# Fitting a minibinder to a DUF2505 family protein

The binder covers a largely hydrophobic surface on a DUF2505 family protein from Myxococcia, formed by helices and neighbouring loops and edged with lysines and arginines. It is a three-helix minibinder of 68 residues. All structures and effects on binding here are a model's predictions, not measurements.

Target sequence: MQFEIVHTLPADPDTVMRVMQERAYYEYLQQHHPDVDRIEMLSLEDRGATVQRRVHYQPKPIIKSVGPKKVPPEAMAWVEESTLDKAARRLTFRNVPVKDWVQERMSNSGTIELRDAGGGQTRRVVSGELKIRFPLLGAIAERVVYGKAKEILDGEARLFAEYLKTRG

Starting binder: SELSKVKKALYEYMKRTKDPELKEYAKKLYDAVSREDESEEESEENEKEKKRLIKLALVLLFYYPDEQ

In silico complex, binder last:
């Protein structure tokens, strides 16, 4: 499925870009996001014109078991691999599932654009594709995963505003 | 319908799975999905149950496939 998720953030695009490079921001998200157990910046490589980032996400599991079997939480985890183009204020990303067998059945990639919205605000546009290879049920699975991803991003946008109040 | 697709997938899973505990669980899901699929009532409670059953079935079939 194709998707687009839009937020208005209460900071100018350059400030939003700087916050996206701060380890302290991801620590704040991990501490305060109600739907995620782990958010960790694994690496950041500033190459001048571009920045390469890897961020580990462990969501809270929606379902912890199926009957007598437990669902391991890491089966829902992913690493966001991204390249930020500073001049374009555009980030390209690929979300890589932690488990190889999940990665074989699911792919997610796209772009994040940071557009000046005036008044010291940013319109953040997250767009891309989610594909799940699942016989008969692929489109249903894509809609369910998208709904969860949107909830996580909406929470992140809210926490960005709160983080700014503490950033000083 | 989405419930009809989930019901078909659960039925085929029950036939092929070698795990008796997962088979019993899949049968319980199949029965619950069948009841919701045959329901003519449209209510907030029914939509909520439908969504819950779909999520449970997707998790079972994705994470514990009956692949040989």
């Amino acid at each position: 499925m194709q998707f687009e998720i839009v937020h208005t953030l209460p900071a100018d695009p350059d400030t939003v870009m700087r916050v996206m490079q701060e380890r302290a921001y991801y620590e704040y998200l991990q501490q305060h996001h109600p739907d995620v157990d782990r958010i960790e910046m694994l690496s950041l490589e500033d190459r001048g014109a571009t920045v390469q980032r890897r961020v580990h996400y462990q969501p809270k599991p929606i379902i912890k078991s199926v009957g007598p079997k437990k669902v391991p939480p890491e089966a829902m985890a992913w690493v966001e691999e991204s390249t930020l183009d500073k001049a374009a204020r555009r980030l390209t990303f690929r979300n890589v599932p932690v488990k190889d067998w999940v990665q074989e059945r699911m792919s997610n990639s796209g772009t994040i654009e940071l557009r000046d919205a005036g008044g010291g605000q940013t319109r953040r546009v997250v767009s891309g594709e989610l594909k799940i290879r699942f016989p008969l049920l692929g489109a249903i699975a894509e809609r369910v995963v998208y709904g969860k991803a949107k909830e996580i991003l909406d929470g992140e946008a809210r926490l960005f505003a709160e983080y700014l109040k503490t950033r000083g | 319908s989405e419930l009809s697709k989930v019901k078909k997938a659960l039925y085929e899973y029950m036939k092929r799975t070698k795990d008796p505990e997962l088979k019993e669980y899949a049968k319980k899901l199949y029965d619950a999905v069948s009841r919701e699929d045959e329901s003519e009532e449209e209510s907030e409670e029914n939509e909520k149950e439908k969504k819950r059953l779909i999520k449970l079935a997707l998790v079972l079939l994705f994470y514990y496939p009956d692949e040989q």

Each mutant is made from, and compared with, the best design so far. Changes are always in the binder.

## 1. E2W and L60F

With E2W and L60F, predicted affinity falls. In helix 1, W2 lies against target I140 and R143 but cannot form the glutamate's salt bridge to R143. In helix 3, F60 touches target V66 just as leucine does, so the extra bulk finds no new partner.

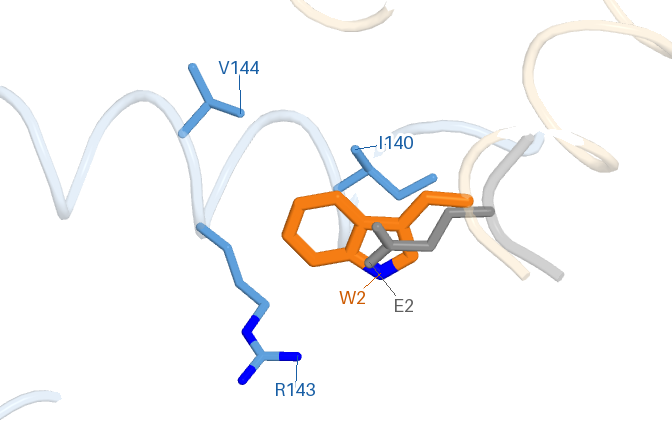
E2W beside target I140, R143 and V144, with the old side chain gray, the new one orange and target residues blue. Each close-up shows one of several predicted models, with close polar atoms joined by dashes; the description keeps to bonds found in a majority of the models.

## 2. E2V, K5M and F62H

The mutant carrying E2V, K5M and F62H is predicted to bind far worse. V2 and M5 still touch target I140, but the salt bridge disappears. In helix 3, F62 nestles among target W101, V102, R105 and F134; the smaller, more polar histidine reaches only W101 and F134.

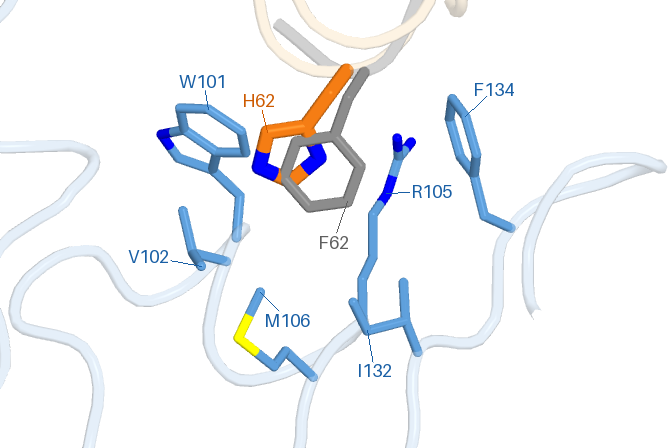
F62H among target W101, V102, R105 and F134.

## 3. K8R, K55E and L58N

Predicted affinity is far lower with K8R, K55E and L58N, and the model cannot place this mutant reliably. Originally, K8 in helix 1 grazes target L136, while in helix 3 K55 touches target I62 and V144, and L58 covers target F134, L137, I140, A141 and V144. Polar asparagine probably suits that oily patch poorly.

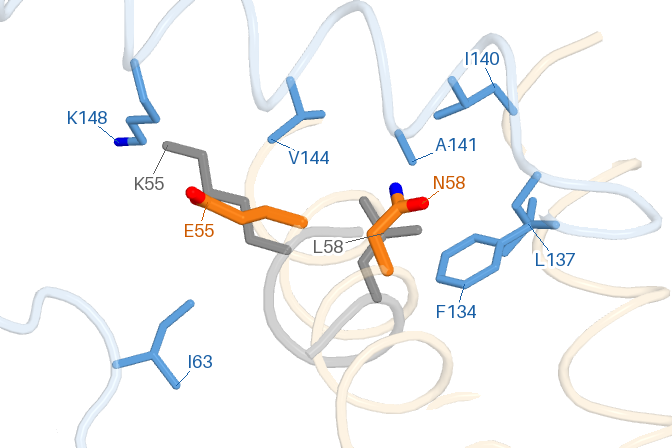
L58N and K55E near target F134, L137, I140 and V144.

## 4. E2I and L58I

Combining E2I with L58I lowers predicted affinity. I2 keeps target I140 but gives up the salt bridge. Isoleucine branches closer to the backbone than leucine, and I58 no longer reaches target F134 or V144, suggesting that shape matters here alongside hydrophobicity.

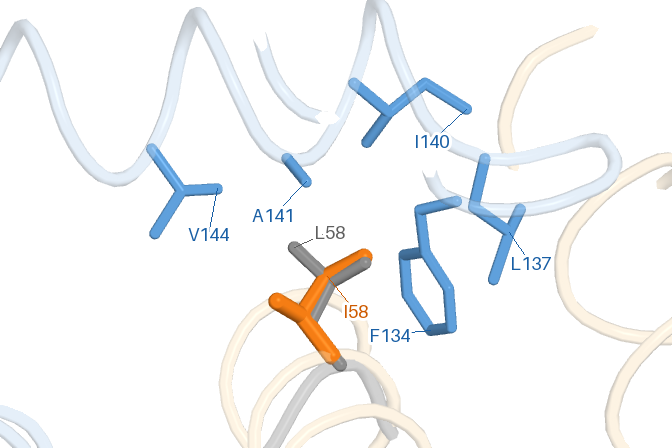
L58I with target F134, L137, I140, A141 and V144.

## 5. Y25W, F62L and Y63W

Y25W, F62L and Y63W together are predicted to bind far worse. In helix 2, W25 trades target V66 for P68. L62 gains a backbone hydrogen bond to target R105 but retains only F134 as a packing partner. Next door, W63 hydrogen-bonds to target A75's backbone and reaches M106, yet loses V71 and W101. The new bonds apparently cannot replace the lost packing.

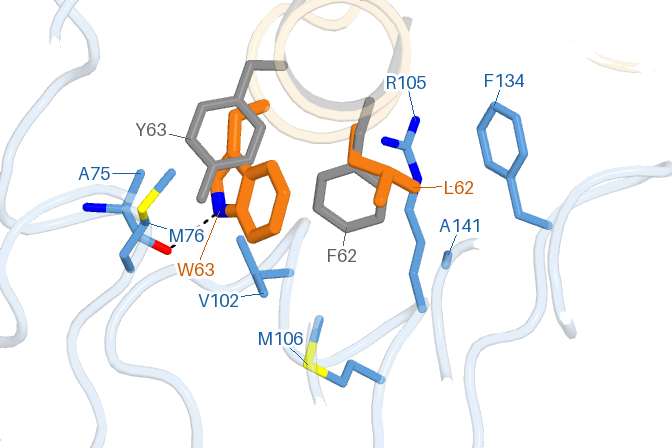
Y63W and F62L near target A75, M76, R105 and F134.

## 6. F62H and Y63F

Predicted affinity falls steeply with F62H and Y63F. F63 preserves the tyrosine's contacts with target V71, A75, M76 and W101. H62 hydrogen-bonds to target R105 but leaves V102 and F134, making it the likelier cause.

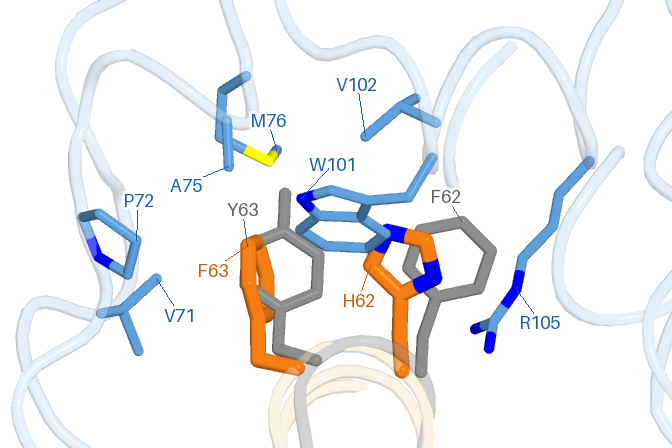
F62H and Y63F beside target V71, M76, W101 and R105.

## 7. F62H and E67D

Pairing F62H with E67D gives a far lower predicted affinity. H62 now packs only against target W101 and V102. Near the binder's C-terminus, E67 just brushes target R105, and the shorter aspartate makes no lasting contact. In each mutant containing it, histidine covers only part of the phenylalanine's site.

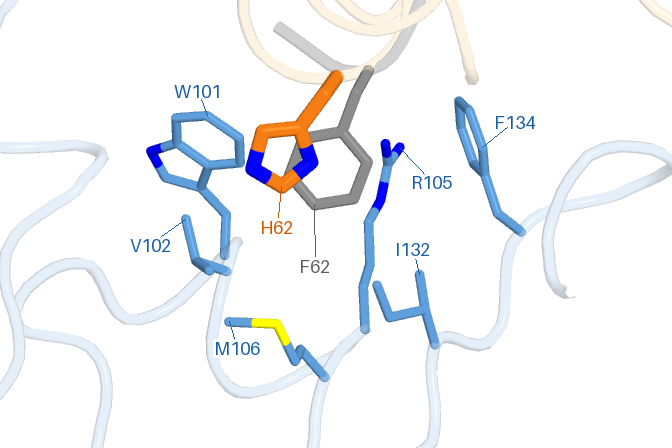
F62H with target W101, V102, R105 and F134.

## 8. E2D, E21R and K55P

With E2D, E21R and K55P, the binder is predicted to bind far worse, and its position is uncertain. The original residues contact target I140 and R143 (E2), P68 (E21, in helix 2), and I62 and V144 (K55). Proline lacks the backbone NH a helix needs, so it may distort helix 3.

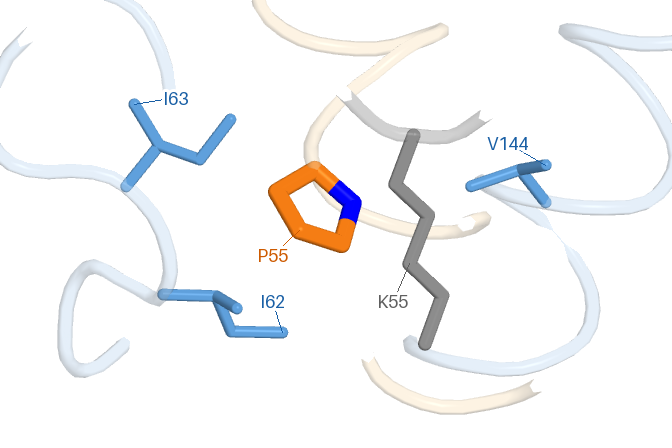
K55P near target I62, I63 and V144.

## 9. E2L, L58F and L60R

E2L, L58F and L60R make predicted affinity fall sharply, leaving no dependable model of the complex. Leucine cannot pair with target R143, phenylalanine may crowd the patch L58 occupies, and arginine puts charge where L60 meets target V66. Any of these could contribute.

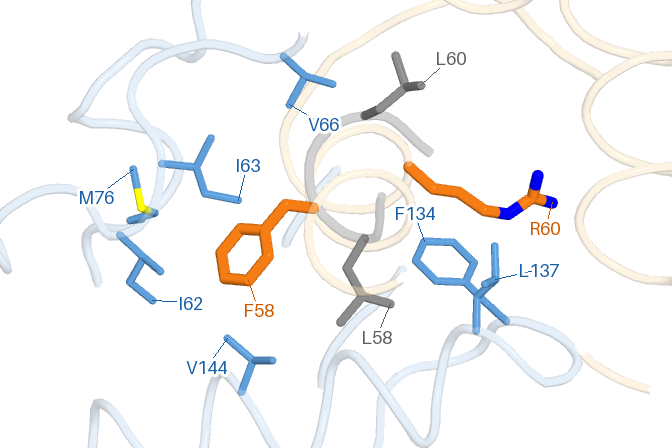
L58F and L60R near target V66, F134, L137 and V144.

## 10. A9V and L60W

The A9V and L60W mutant is predicted to bind much worse. In helix 1, V9 adds target L136 to alanine's contact with L137. W60 still touches only target V66, which binder Y64 loses and binder L56 gains. The contacts hardly explain so large a drop, though both larger side chains could strain the fit.

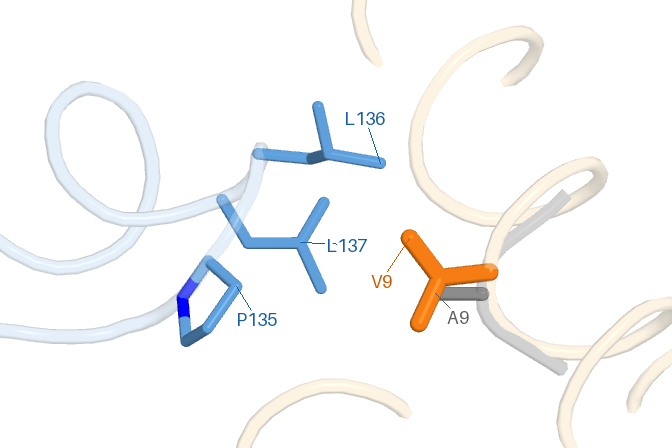
A9V beside target P135, L136 and L137.

## 11. E21I and F62D

Predicted affinity is much lower for E21I with F62D, and no trustworthy binding arrangement emerges. E21 originally rests on target P68. Replacing F62 with aspartate removes the ring from between target W101 and F134, and burying a charge there is probably costly, even near R105.

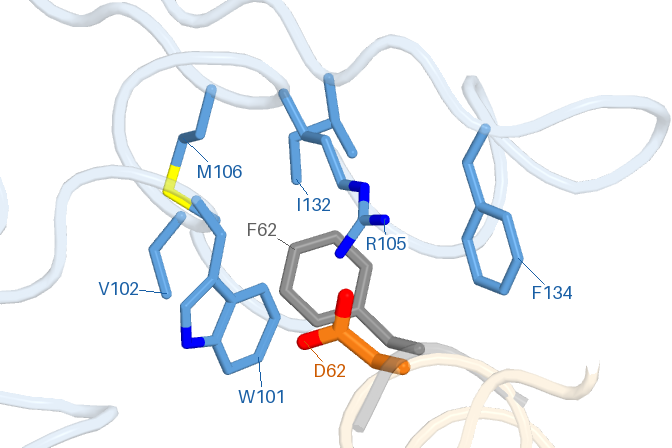
F62D, overlaid on the earlier design's pose, with target W101, R105 and F134.

## 12. V6M, L22W and V59L

V6M, L22W and V59L bring a large fall in predicted affinity. In helix 1, M6 packs against target L137 and I140, which valine only skims. In helix 2, W22 adds target V66 and P68 to K69, while L59 in helix 3 keeps target I63 and V66. However, binder D19 loses its salt bridge to target K69, and binder K55 loses target V144. The added bulk may displace existing interactions.

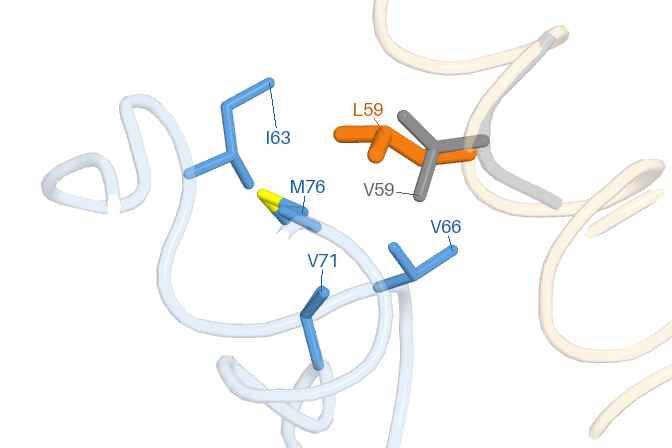
V59L among target I63, V66, V71 and M76.

## 13. K5T, E12R and E21G

With K5T, E12R and E21G, predicted affinity rises. In helix 1, T5 keeps target I140 and adds L136, which R12 also reaches; E12 has no lasting contact. G21 largely gives up target P68, while binder L61 gains target L137. Better coverage of this hydrophobic edge may help, though no single change can be credited. This becomes the best design so far.

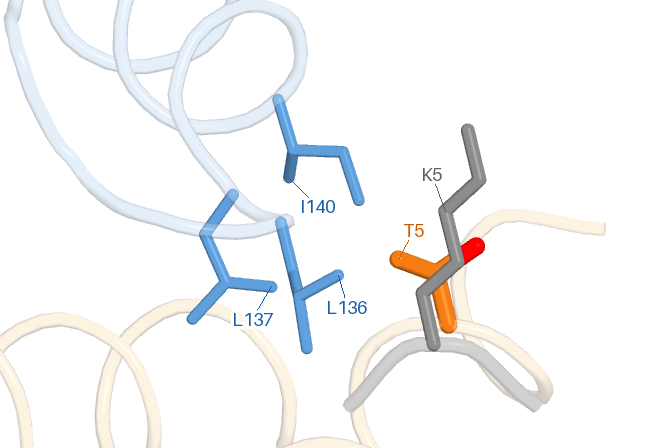
K5T beside target L136, L137 and I140.

## 14. D19H and K51E

Adding D19H and K51E yields a mutant predicted to bind better. In the loop after helix 1, H19 packs against target K69 in place of aspartate's salt bridge. In helix 3, K51 has no steady partner, whereas E51 forms a salt bridge with target R143, plausibly turning repulsion into attraction. Binder E2 also gains packing against that arginine, and binder L22 against target P68. Both changes are kept.

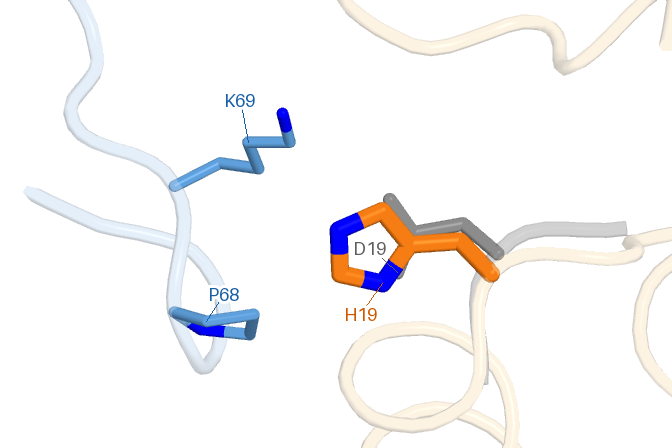
D19H beside target P68 and K69.

## 15. T17V, K18G and Y63F

Predicted affinity is higher with T17V, K18G and Y63F. Loop positions 17 and 18 make no sustained target contact before or after, but neighbouring H19 shifts from target K69 to P68. F63 retains target V71, A75, M76 and W101. Contacts leave the gain unexplained; glycine may relax the loop, or this nonpolar site may prefer a ring without a hydroxyl. All three changes carry forward.

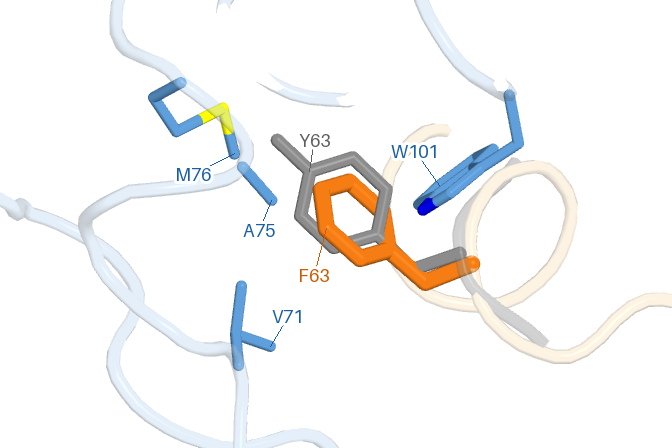
Y63F among target V71, A75, M76 and W101.

## 16. L60N, L61F and F62L

L60N, L61F and F62L, all in helix 3, are predicted to bind far worse. N60 keeps target V66 and hydrogen-bonds to K69. F61 keeps target F134 and L137, and both it and L62 form backbone hydrogen bonds to target R105. But L62 leaves target W101 and V102 for I132 and A141, while binder L58 loses target F134 and binder F63 loses target V71. Again, hydrogen bonds seem a poor exchange for the original packing.

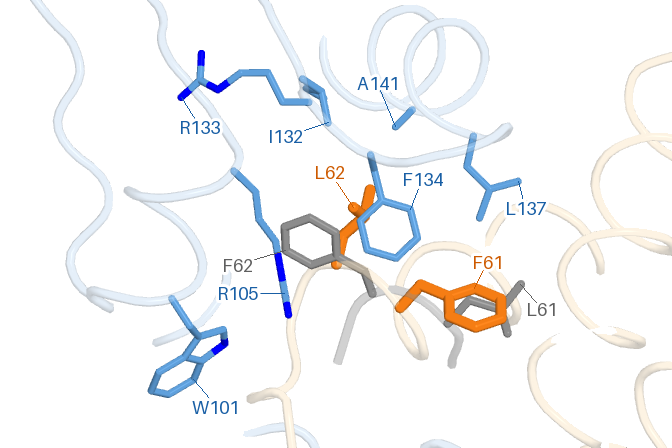
F62L and L61F near target W101, R105, I132 and F134.

## 17. L58K and L60I

Under L58K and L60I, predicted affinity falls a long way, and the binder's placement becomes unreliable. Isoleucine keeps the position facing target V66 hydrophobic. Lysine seems more disruptive, bringing charge to the nonpolar patch around target L137 and I140, close to positive R143.

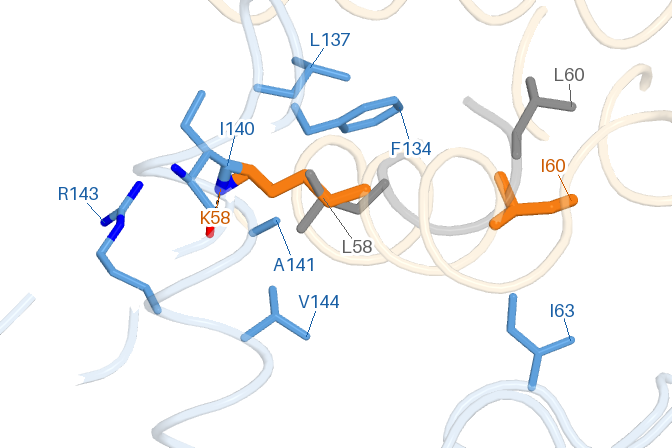
L58K and L60I near target F134, L137, I140 and R143.

## 18. L61W and F62Y

The L61W and F62Y mutant is predicted to bind worse. W61 retains target F134 and L137. Y62 keeps phenylalanine's partners and adds a hydrogen bond to target V102's backbone, while binder H19 loses target P68. These contacts give no clear reason for the decline; larger rings may fit less comfortably.

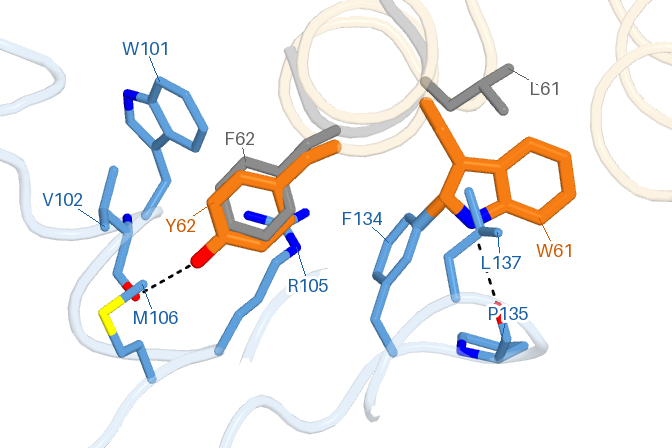
F62Y and L61W near target W101, V102, F134 and L137.

## What this target wants from a binder

The best design overall is mutant 15, predicted to bind far better than the start. It carries K5T, E12R, T17V, K18G, D19H, E21G, K51E and Y63F, and its modelled interface is confident.

Final binder: SELSTVKKALYRYMKRVGHPGLKEYAKKLYDAVSREDESEEESEENEKEKERLIKLALVLLFFYPDEQ

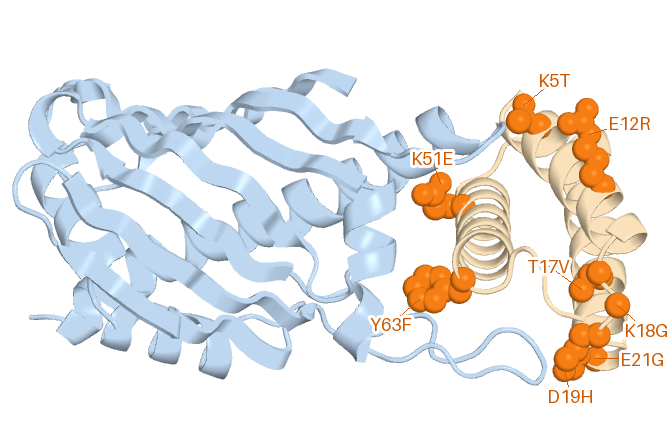
The final complex, with the target pale blue, the binder pale orange and side chains that differ from the start as orange spheres.

The predictions favor a closely fitted hydrophobic face on binder helix 3. They favor leucine at 58 against target F134, L137, I140, A141 and V144, and phenylalanine at 62 among target W101, V102, R105 and F134. Position 63 accepts phenylalanine or tyrosine against target V71, A75, M76 and W101. Medium-sized aliphatic side chains suit binder positions 59 to 61.

Around this core, the favored design pairs binder E2 and E51 with target R143, and binder E67 with target K69. Binder T5, K8 and A9 cover target L136, L137 and I140, while binder H19, L22, Y25 and Y64 line the target loop from V66 to K70. The predicted gains come with changes mostly at this rim.

Because the changes come in groups, individual preferences remain inferences. The predictions argue against polar or charged side chains at binder 58 and 62, proline within helix 3, extra bulk in the core, and giving up the glutamate at 2 or established packing for a new hydrogen bond.